# Side-chain requirements of a nanobody directed at the toxin RelE

The site on the toxin RelE posed a problem of mixed chemistry. A strand and neighbouring helices placed nonpolar side chains beside charged ones and beside backbone groups available for hydrogen bonding, so a binder had to cover the hydrocarbon without stranding the polar groups. All structures and outcomes here were computed, and none rests on a binding measurement.

Target sequence: MSDAPTDSPAPYRVEVASPARRDLQRLPSRIVHAVIEFISGPLAGNPHRLSKPLRNDLAGLHSARRGDYRVLLRIDDPNHTIVVVRIDHRAHAYRT

Starting nanobody: EVQLVESGGGLVQPGGSLRLSCVGSGRTDRLFLMGWYRQAPGQEPEFLARIISDGSTKYADSVKGRFTISRDLAKSTVYLQMDYLKPEDTAVYYCNAFDLPEFVAAWGQGTQVTVSS

Structure prediction before any mutation:
Amino acid sequence: MSDAPTDSPAPYRVEVASPARRDLQRLPSRIVHAVIEFISGPLAGNPHRLSKPLRNDLAGLHSARRGDYRVLLRIDDPNHTIVVVRIDHRAHAYRT
Amino acid sequence: EVQLVESGGGLVQPGGSLRLSCVGSGRTDRLFLMGWYRQAPGQEPEFLARIISDGSTKYADSVKGRFTISRDLAKSTVYLQMDYLKPEDTAVYYCNAFDLPEFVAAWGQGTQVTVSS
Repeated sequence: MSDAPTDSPAPYRVEVASPARRDLQRLPSRIVHAVIEFISGPLAGNPHRLSKPLRNDLAGLHSARRGDYRVLLRIDDPNHTIVVVRIDHRAHAYRT
Repeated sequence: EVQLVESGGGLVQPGGSLRLSCVGSGRTDRLFLMGWYRQAPGQEPEFLARIISDGSTKYADSVKGRFTISRDLAKSTVYLQMDYLKPEDTAVYYCNAFDLPEFVAAWGQGTQVTVSS
């Protein structure tokens, strides 16, 4: 039973940090809806699979890409929480 | 913090129907998004349906026409009506919600649905 390929951990709690809250205010409504669906559903369910760690100036963060947007997050495994820190539209992804 | 409890799962024969319920802790009128996912053994979680604060809905193509999401704000409850069930619908069904004022998300613990003859 517990020899399954991966443990099935509970979905992560999701928090949105102040910079990402401001990012949401600047995005079109359709993108806001898509981002909230993604972070609260699939991403919370398996953040390590659906994101990749970043390097250099962004070390310690992860990036998850979905359609026209990218979500930058911190995965806090001890607290079983992901913290969304930035949300970029693809055309502006390098403006962080 | 919002807490969610699913119910209504069980064993049903192919072609049958079930109605799942997800009851939220007392302030669900503040939630932006409530939705349903399912996960079969060895599979990734699959999006099924969601309803947002303005009442608009979205469905996965795999369940469109068979599943209906609805909500009762007075009861802090979201429902998933599942019709014409198939063995392929066998899974643990989870509800989730995003609380926009608090910028947090929560999932329930899941309810098992088994479609078998």

Residues are numbered sequentially along each chain, without an antibody numbering scheme. In the starting model, the nanobody's CDR3 paired with the target's strand at Val14 and Val16, CDR1 and CDR2 met the helix bearing His33, Ile36 and Glu37, and the framework reached Pro11, Arg13, Gly41 and Arg49 of RelE. Each candidate carried one or two mutations in the nanobody and was compared with the incumbent, the best design up to that point.

## 1. Ala105Tyr

Ala105 in CDR3 formed a backbone hydrogen bond with the target's Val14 and packed against Val14 and Ser40. With tyrosine there, the candidate was inferior by the score. No reliable binding mode was predicted, probably because the ring could not fit where the two backbones met.

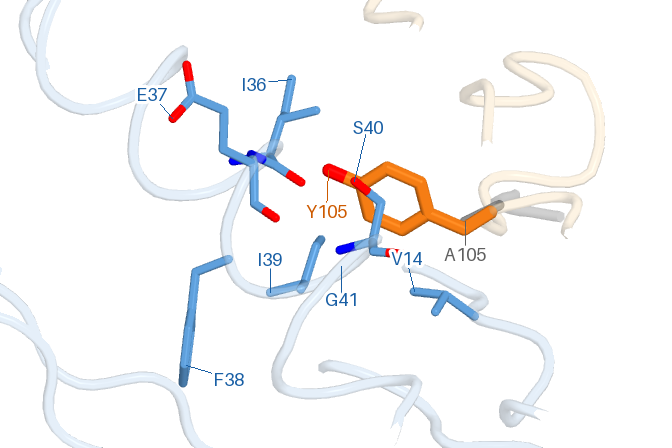
Ala105Tyr, overlaid on the earlier pose near RelE's Val14 and Ser40, with the old side chain gray, the new one orange and target residues blue. These views use one predicted model apiece and draw its polar contacts as dashes; the text counts only contacts that most of the models share.

## 2. Phe98Leu

Phe98 in CDR3 rested on the target's Val16, Ile36 and Ser40. Leucine proved inferior by the score, and the complex could not be modelled with confidence. The smaller, branched side chain may have failed to span strand and helix as the ring had.

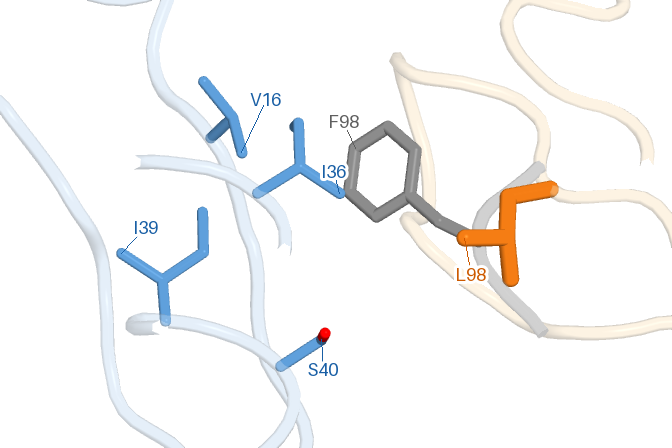
Phe98Leu beside RelE's Val16, Ile36, Ile39 and Ser40.

## 3. Phe103Lys

Phe103 in CDR3 bonded backbone to backbone with the target's Val16 and covered Val16, Arg21 and Leu24. The score placed the lysine candidate below the incumbent. Its placement became uncertain, plausibly because a positive charge had replaced a ring next to RelE's Arg21.

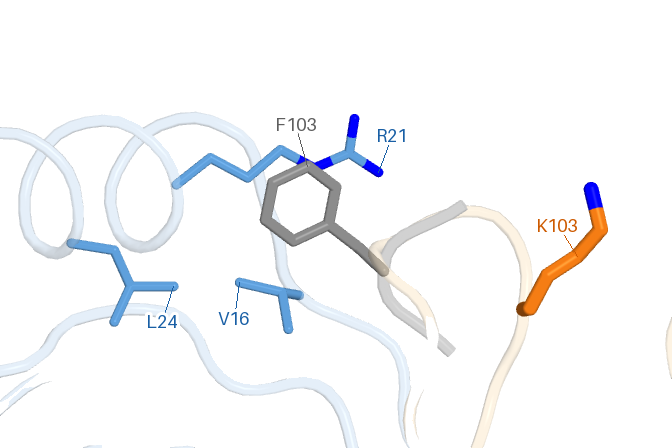
Phe103Lys, overlaid on the earlier pose near RelE's Val16, Arg21 and Leu24.

## 4. Val104Ile

Val104 in CDR3 only grazed the target's Val14 and Glu15. Isoleucine was about level by the score, and the incumbent was kept. The new residue merely brushed Val14, suggesting that the extra carbon found little to cover.

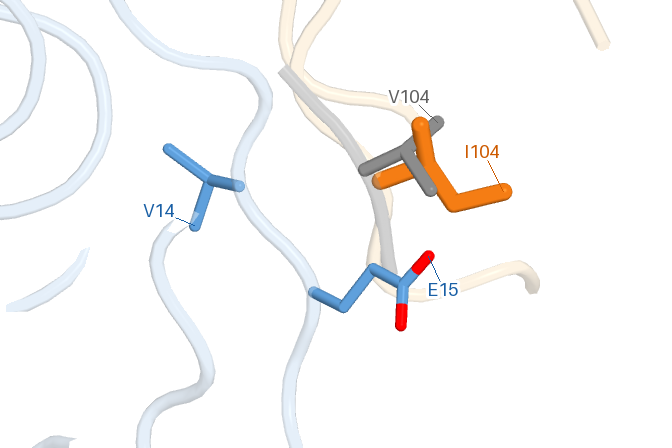
Val104Ile near RelE's Val14 and Glu15.

## 5. Asn96Tyr + Leu100Ile

In CDR3, Asn96 hydrogen-bonded to the backbone of the target's Ser40, while Leu100 lay at the fringe of Ile36. The pair was inferior by the score and yielded no dependable complex. Replacing a compact amide with a ring was a plausible cause, although the two mutations were not separated.

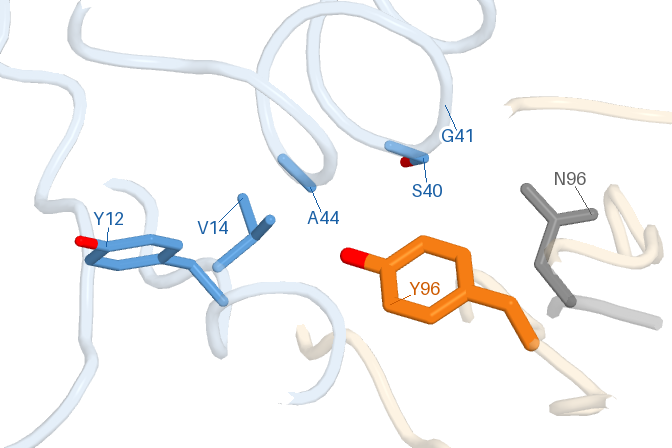
Asn96Tyr near RelE's Val14, Ser40, Gly41 and Ala44.

## 6. Asn96Arg + Glu102His

This candidate altered the same partner of the target's Ser40, together with CDR3's Glu102, which made marginal contact with RelE's Arg21. It was inferior by the score, with no well-defined docking geometry. Arginine may have been too long, or the lost negative charge may have mattered.

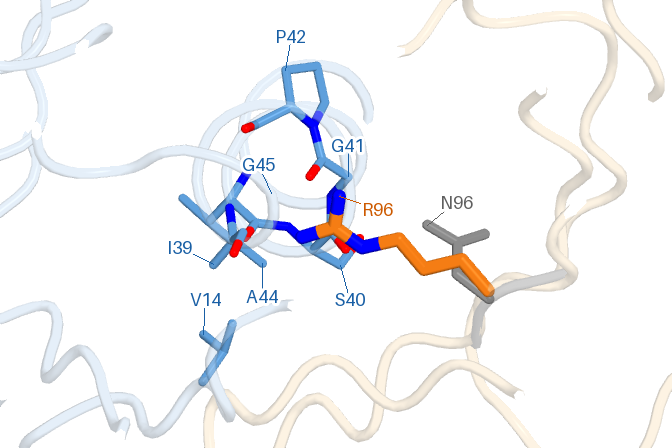
Asn96Arg, overlaid on the earlier pose near RelE's Ser40, Gly41 and Ala44.

## 7. Ala105Leu

Leucine replaced the alanine lying against the target's Val14 and Ser40. By the score, the result was inferior. Again no trustworthy pose emerged, which implied that aliphatic bulk fitted here no better than a ring.

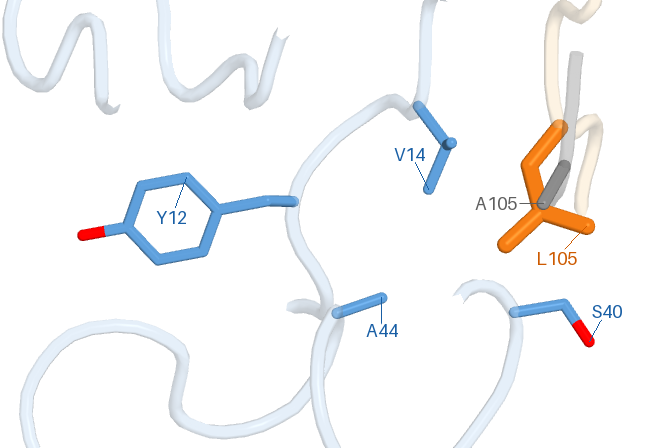
Ala105Leu beside RelE's Tyr12, Val14, Ser40 and Ala44.

## 8. Arg50Tyr

Arg50 in CDR2 packed against the target's Glu37 and formed a salt bridge with it. Tyrosine was inferior by the score and left the predicted arrangement uncertain. The charge pair had been removed, and a rigid ring may have been awkward in its place.

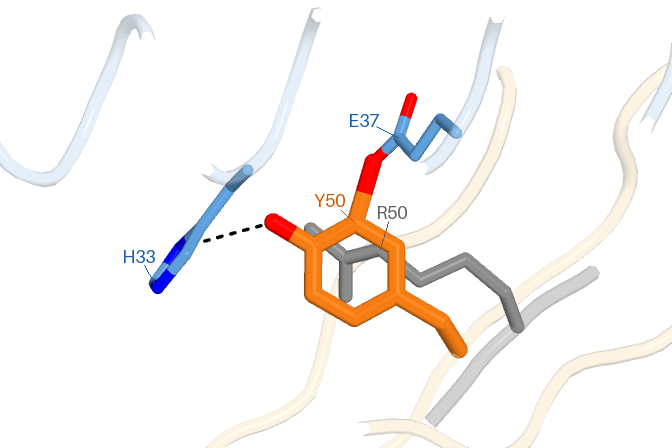
Arg50Tyr near RelE's His33 and Glu37.

## 9. Pro101Ser

Pro101 in CDR3 had no persistent contact with RelE. The serine candidate was superior by the score and became the incumbent. Serine likewise stayed clear of the target, and the nanobody's Phe98 lost its packing on Ser40. The contacts did not explain the gain; removing proline's constraint may have let the loop relax.

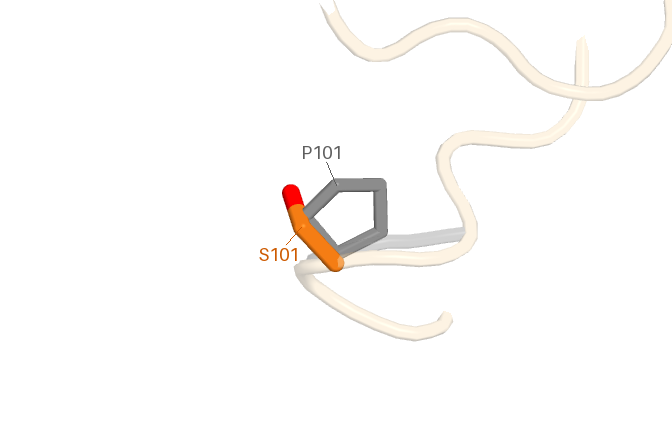
Pro101Ser, with no target residue close enough to be drawn.

## 10. Ala105Thr

Threonine took the place of the alanine packed on the target's Val14 and Ser40. This candidate was inferior by the score. It kept those contacts and added a hydrogen bond to the Val14 backbone, but the framework's Trp107 lost its hold on RelE's Ser40 and Gly41. New framework contacts with the target's Pro9 and Pro11 suggested that the branched side chain had shifted the nanobody.

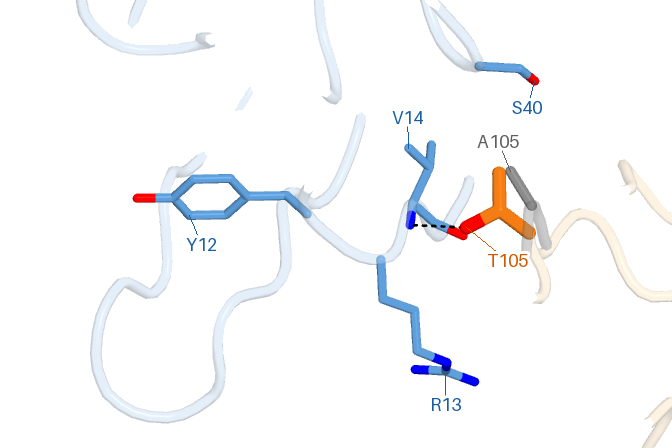
Ala105Thr beside RelE's Tyr12, Arg13, Val14 and Ser40.

## 11. Ala105Gly

This mutation removed the methyl group that touched the target's Val14 and Ser40. The candidate was far superior by the score and was carried forward. The backbone bond to Val14 survived, while the nanobody's Phe98 regained Ser40 and its Leu100 packed on Ile36. Although the salt bridge from Glu1 to RelE's Arg13 was lost, the absence of a side chain apparently let CDR3 sit closer.

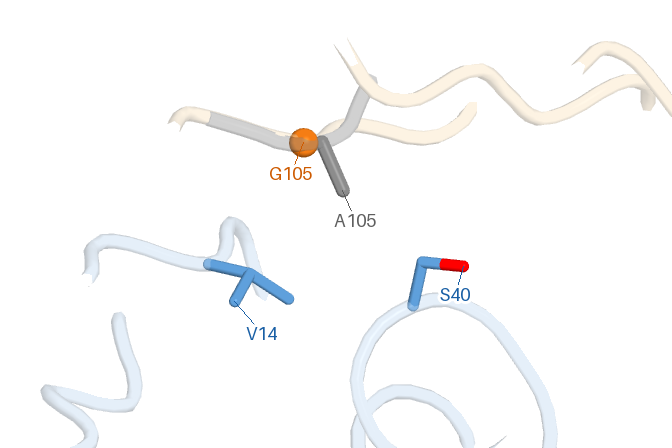
Ala105Gly beside RelE's Val14 and Ser40.

## 12. Phe32Thr + Ile52Leu

Phe32 in CDR1 covered the target's His33 and Ile36, and Ile52 in CDR2 also packed on His33. The double mutant was far inferior by the score. Thr32 made no lasting contact, Leu52 scarcely reached His33, and the nanobody's Leu33 came away from Glu37. Uncovering this helix face probably caused the decline, though neither mutation could be blamed alone.

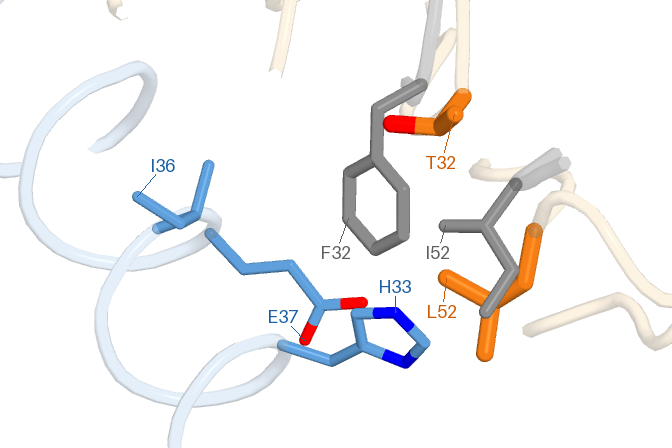
Phe32Thr + Ile52Leu near RelE's His33, Ile36 and Glu37.

## 13. Arg50Asn + Phe103Tyr

Arg50 was paired with the target's Glu37, and Phe103 lay on Val16, Arg21 and Leu24. Superior by the score, this candidate became the incumbent. Asn50 replaced the salt bridge with a hydrogen bond to Glu37, while Tyr103 kept the ring's contacts and added a hydrogen bond to RelE's Gln25. Either could have contributed, but the charge at position 50 was evidently dispensable.

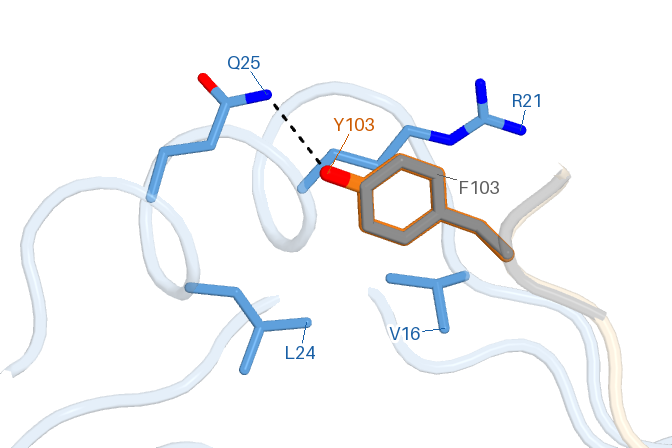
Phe103Tyr beside RelE's Val16, Arg21, Leu24 and Gln25.

## 14. Gly105Tyr

Gly105 met the target only through its backbone bond with Val14. Tyrosine made the candidate far inferior by the score. As before, no credible complex was predicted, consistent with a space too tight for a ring.

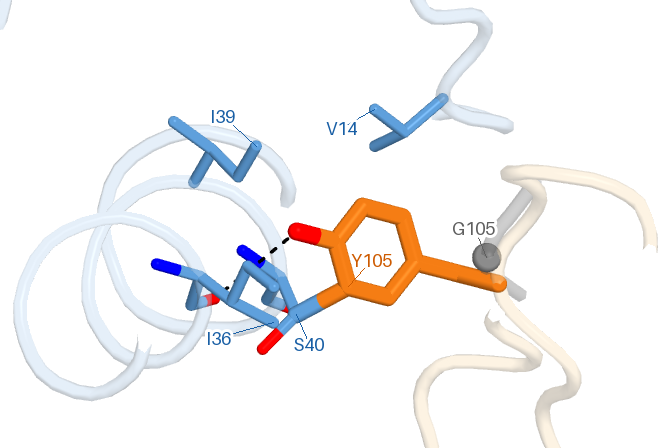
Gly105Tyr near RelE's Val14, Ile36, Ile39 and Ser40.

## 15. Asn50Gln

Asn50 hydrogen-bonded to the target's Glu37. Glutamine was essentially unchanged by the score, so asparagine stayed. The longer amide bonded to RelE's His33 and packed on Glu37, apparently an even exchange.

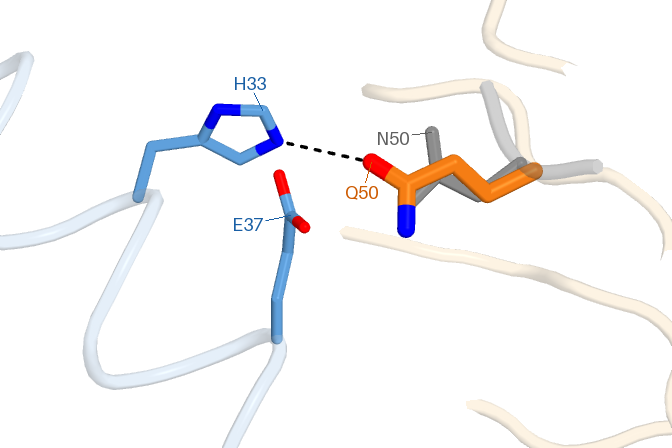
Asn50Gln near RelE's His33 and Glu37.

## 16. Thr28Ile + Ile52Tyr

Thr28 in CDR1 had no stable contact with RelE, whereas Ile52 packed on its His33. The pair was superior by the score and was retained. Ile28 remained off the interface, and Tyr52 took over from Asn50 in hydrogen bonding to Glu37. In the framework, Glu1, Pro45 and Trp107 gained contacts with the target's Arg13, Gly45 and Tyr12, respectively. Tyr52 seemed the likelier contributor, but it was not tested alone.

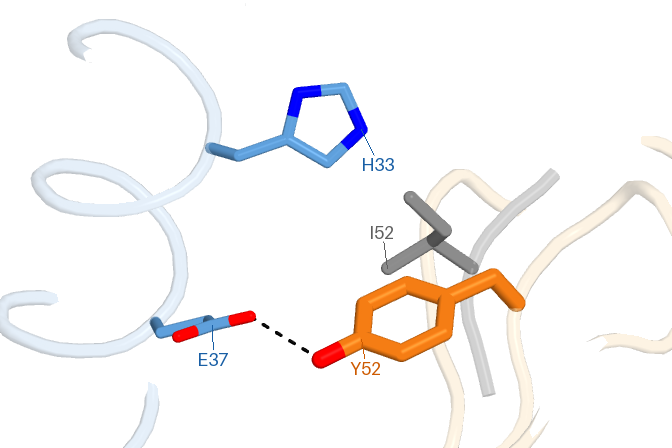
Ile52Tyr near RelE's His33 and Glu37.

## 17. Leu33Gln

Leu33 in CDR1 packed against the target's Glu37. The glutamine candidate was inferior by the score. It formed a hydrogen bond to RelE's Ser40, but Glu1 lost Arg13 and Trp107 lost its bond to the target's Tyr12 backbone. The new polar contact seemingly did not repay the lost packing.

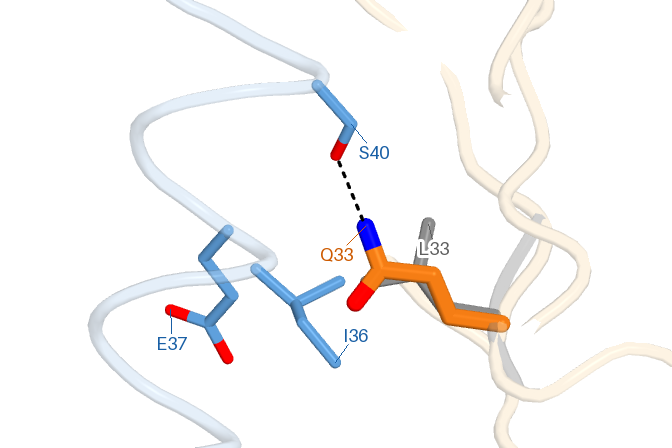
Leu33Gln beside RelE's Ile36, Glu37 and Ser40.

## 18. Tyr103Gly + Gly105Ala

Tyr103 engaged the target's Val16, Arg21, Leu24 and Gln25, and Gly105 bonded to Val14. Together, the mutations were inferior by the score. Both backbone bonds persisted and Ala105 packed on Val14 and Ser40, but the ring's contacts vanished and the nanobody's Leu33 left Glu37. Both changes probably cost something, since alanine had already trailed glycine at position 105.

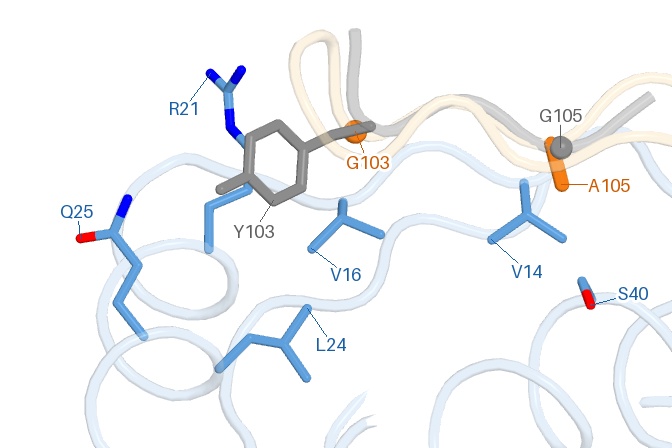
Tyr103Gly + Gly105Ala near RelE's Val14, Val16, Arg21, Leu24, Gln25 and Ser40.

## 19. Tyr103Arg

Arginine replaced the ring that covered the target's Val16, Arg21 and Leu24 and bonded to Gln25. The score rated it inferior. Arg103 still packed on Val16 and Arg21 and added a bond to the Val16 backbone, but it lost Leu24 and Gln25. It also brought a like charge close to RelE's Arg21, so repulsion was a likely factor.

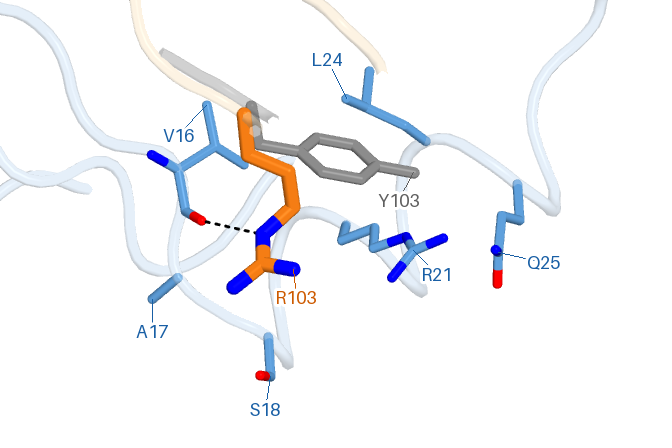
Tyr103Arg beside RelE's Val16, Arg21, Leu24 and Gln25.

## What RelE asked of a binder

The best design was candidate 16, which combined Thr28Ile + Arg50Asn + Ile52Tyr + Pro101Ser + Phe103Tyr + Ala105Gly. It was far superior to the start by the score, and its interface was predicted with confidence.

Final nanobody: EVQLVESGGGLVQPGGSLRLSCVGSGRIDRLFLMGWYRQAPGQEPEFLANIYSDGSTKYADSVKGRFTISRDLAKSTVYLQMDYLKPEDTAVYYCNAFDLSEYVGAWGQGTQVTVSS

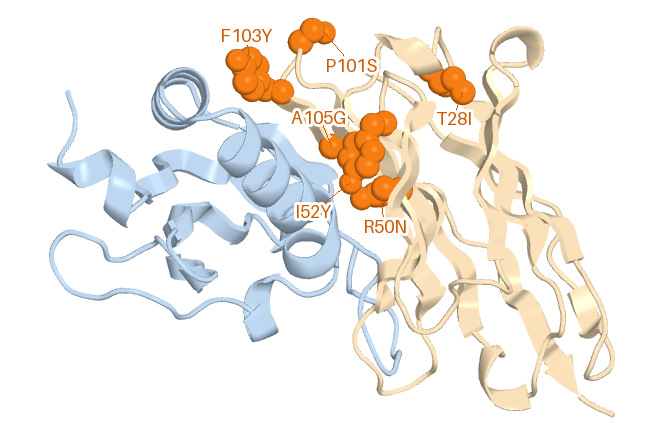
The final complex, with RelE pale blue, the nanobody pale orange and the side chains that differ from the start shown as orange spheres.

The predictions favored a CDR3 paired closely with the target's strand through the backbones of positions 103 and 105. Position 105 was best as glycine. Position 103 called for an aromatic ring over RelE's Val16, Arg21 and Leu24, with tyrosine also reaching Gln25. Phenylalanine was preferred to leucine at 98, serine to proline at 101, and Asn96 was displaced only in inferior pairs.

Along the target's His33 to Glu37 helix face, the favored designs kept nonpolar Phe32 and Leu33 and offered Glu37 hydrogen bond donors, with an amide at 50 and tyrosine at 52. The nanobody's Lys58, Glu1 and Glu44 made salt bridges with RelE's Glu37, Arg13 and Arg49, and Trp107 covered Pro11, Gly41 and Ala44, although none of these four was varied.

The predictions argued against any side chain at 105, positive charge at 103, tyrosine at 50, and giving up nonpolar packing for an isolated hydrogen bond.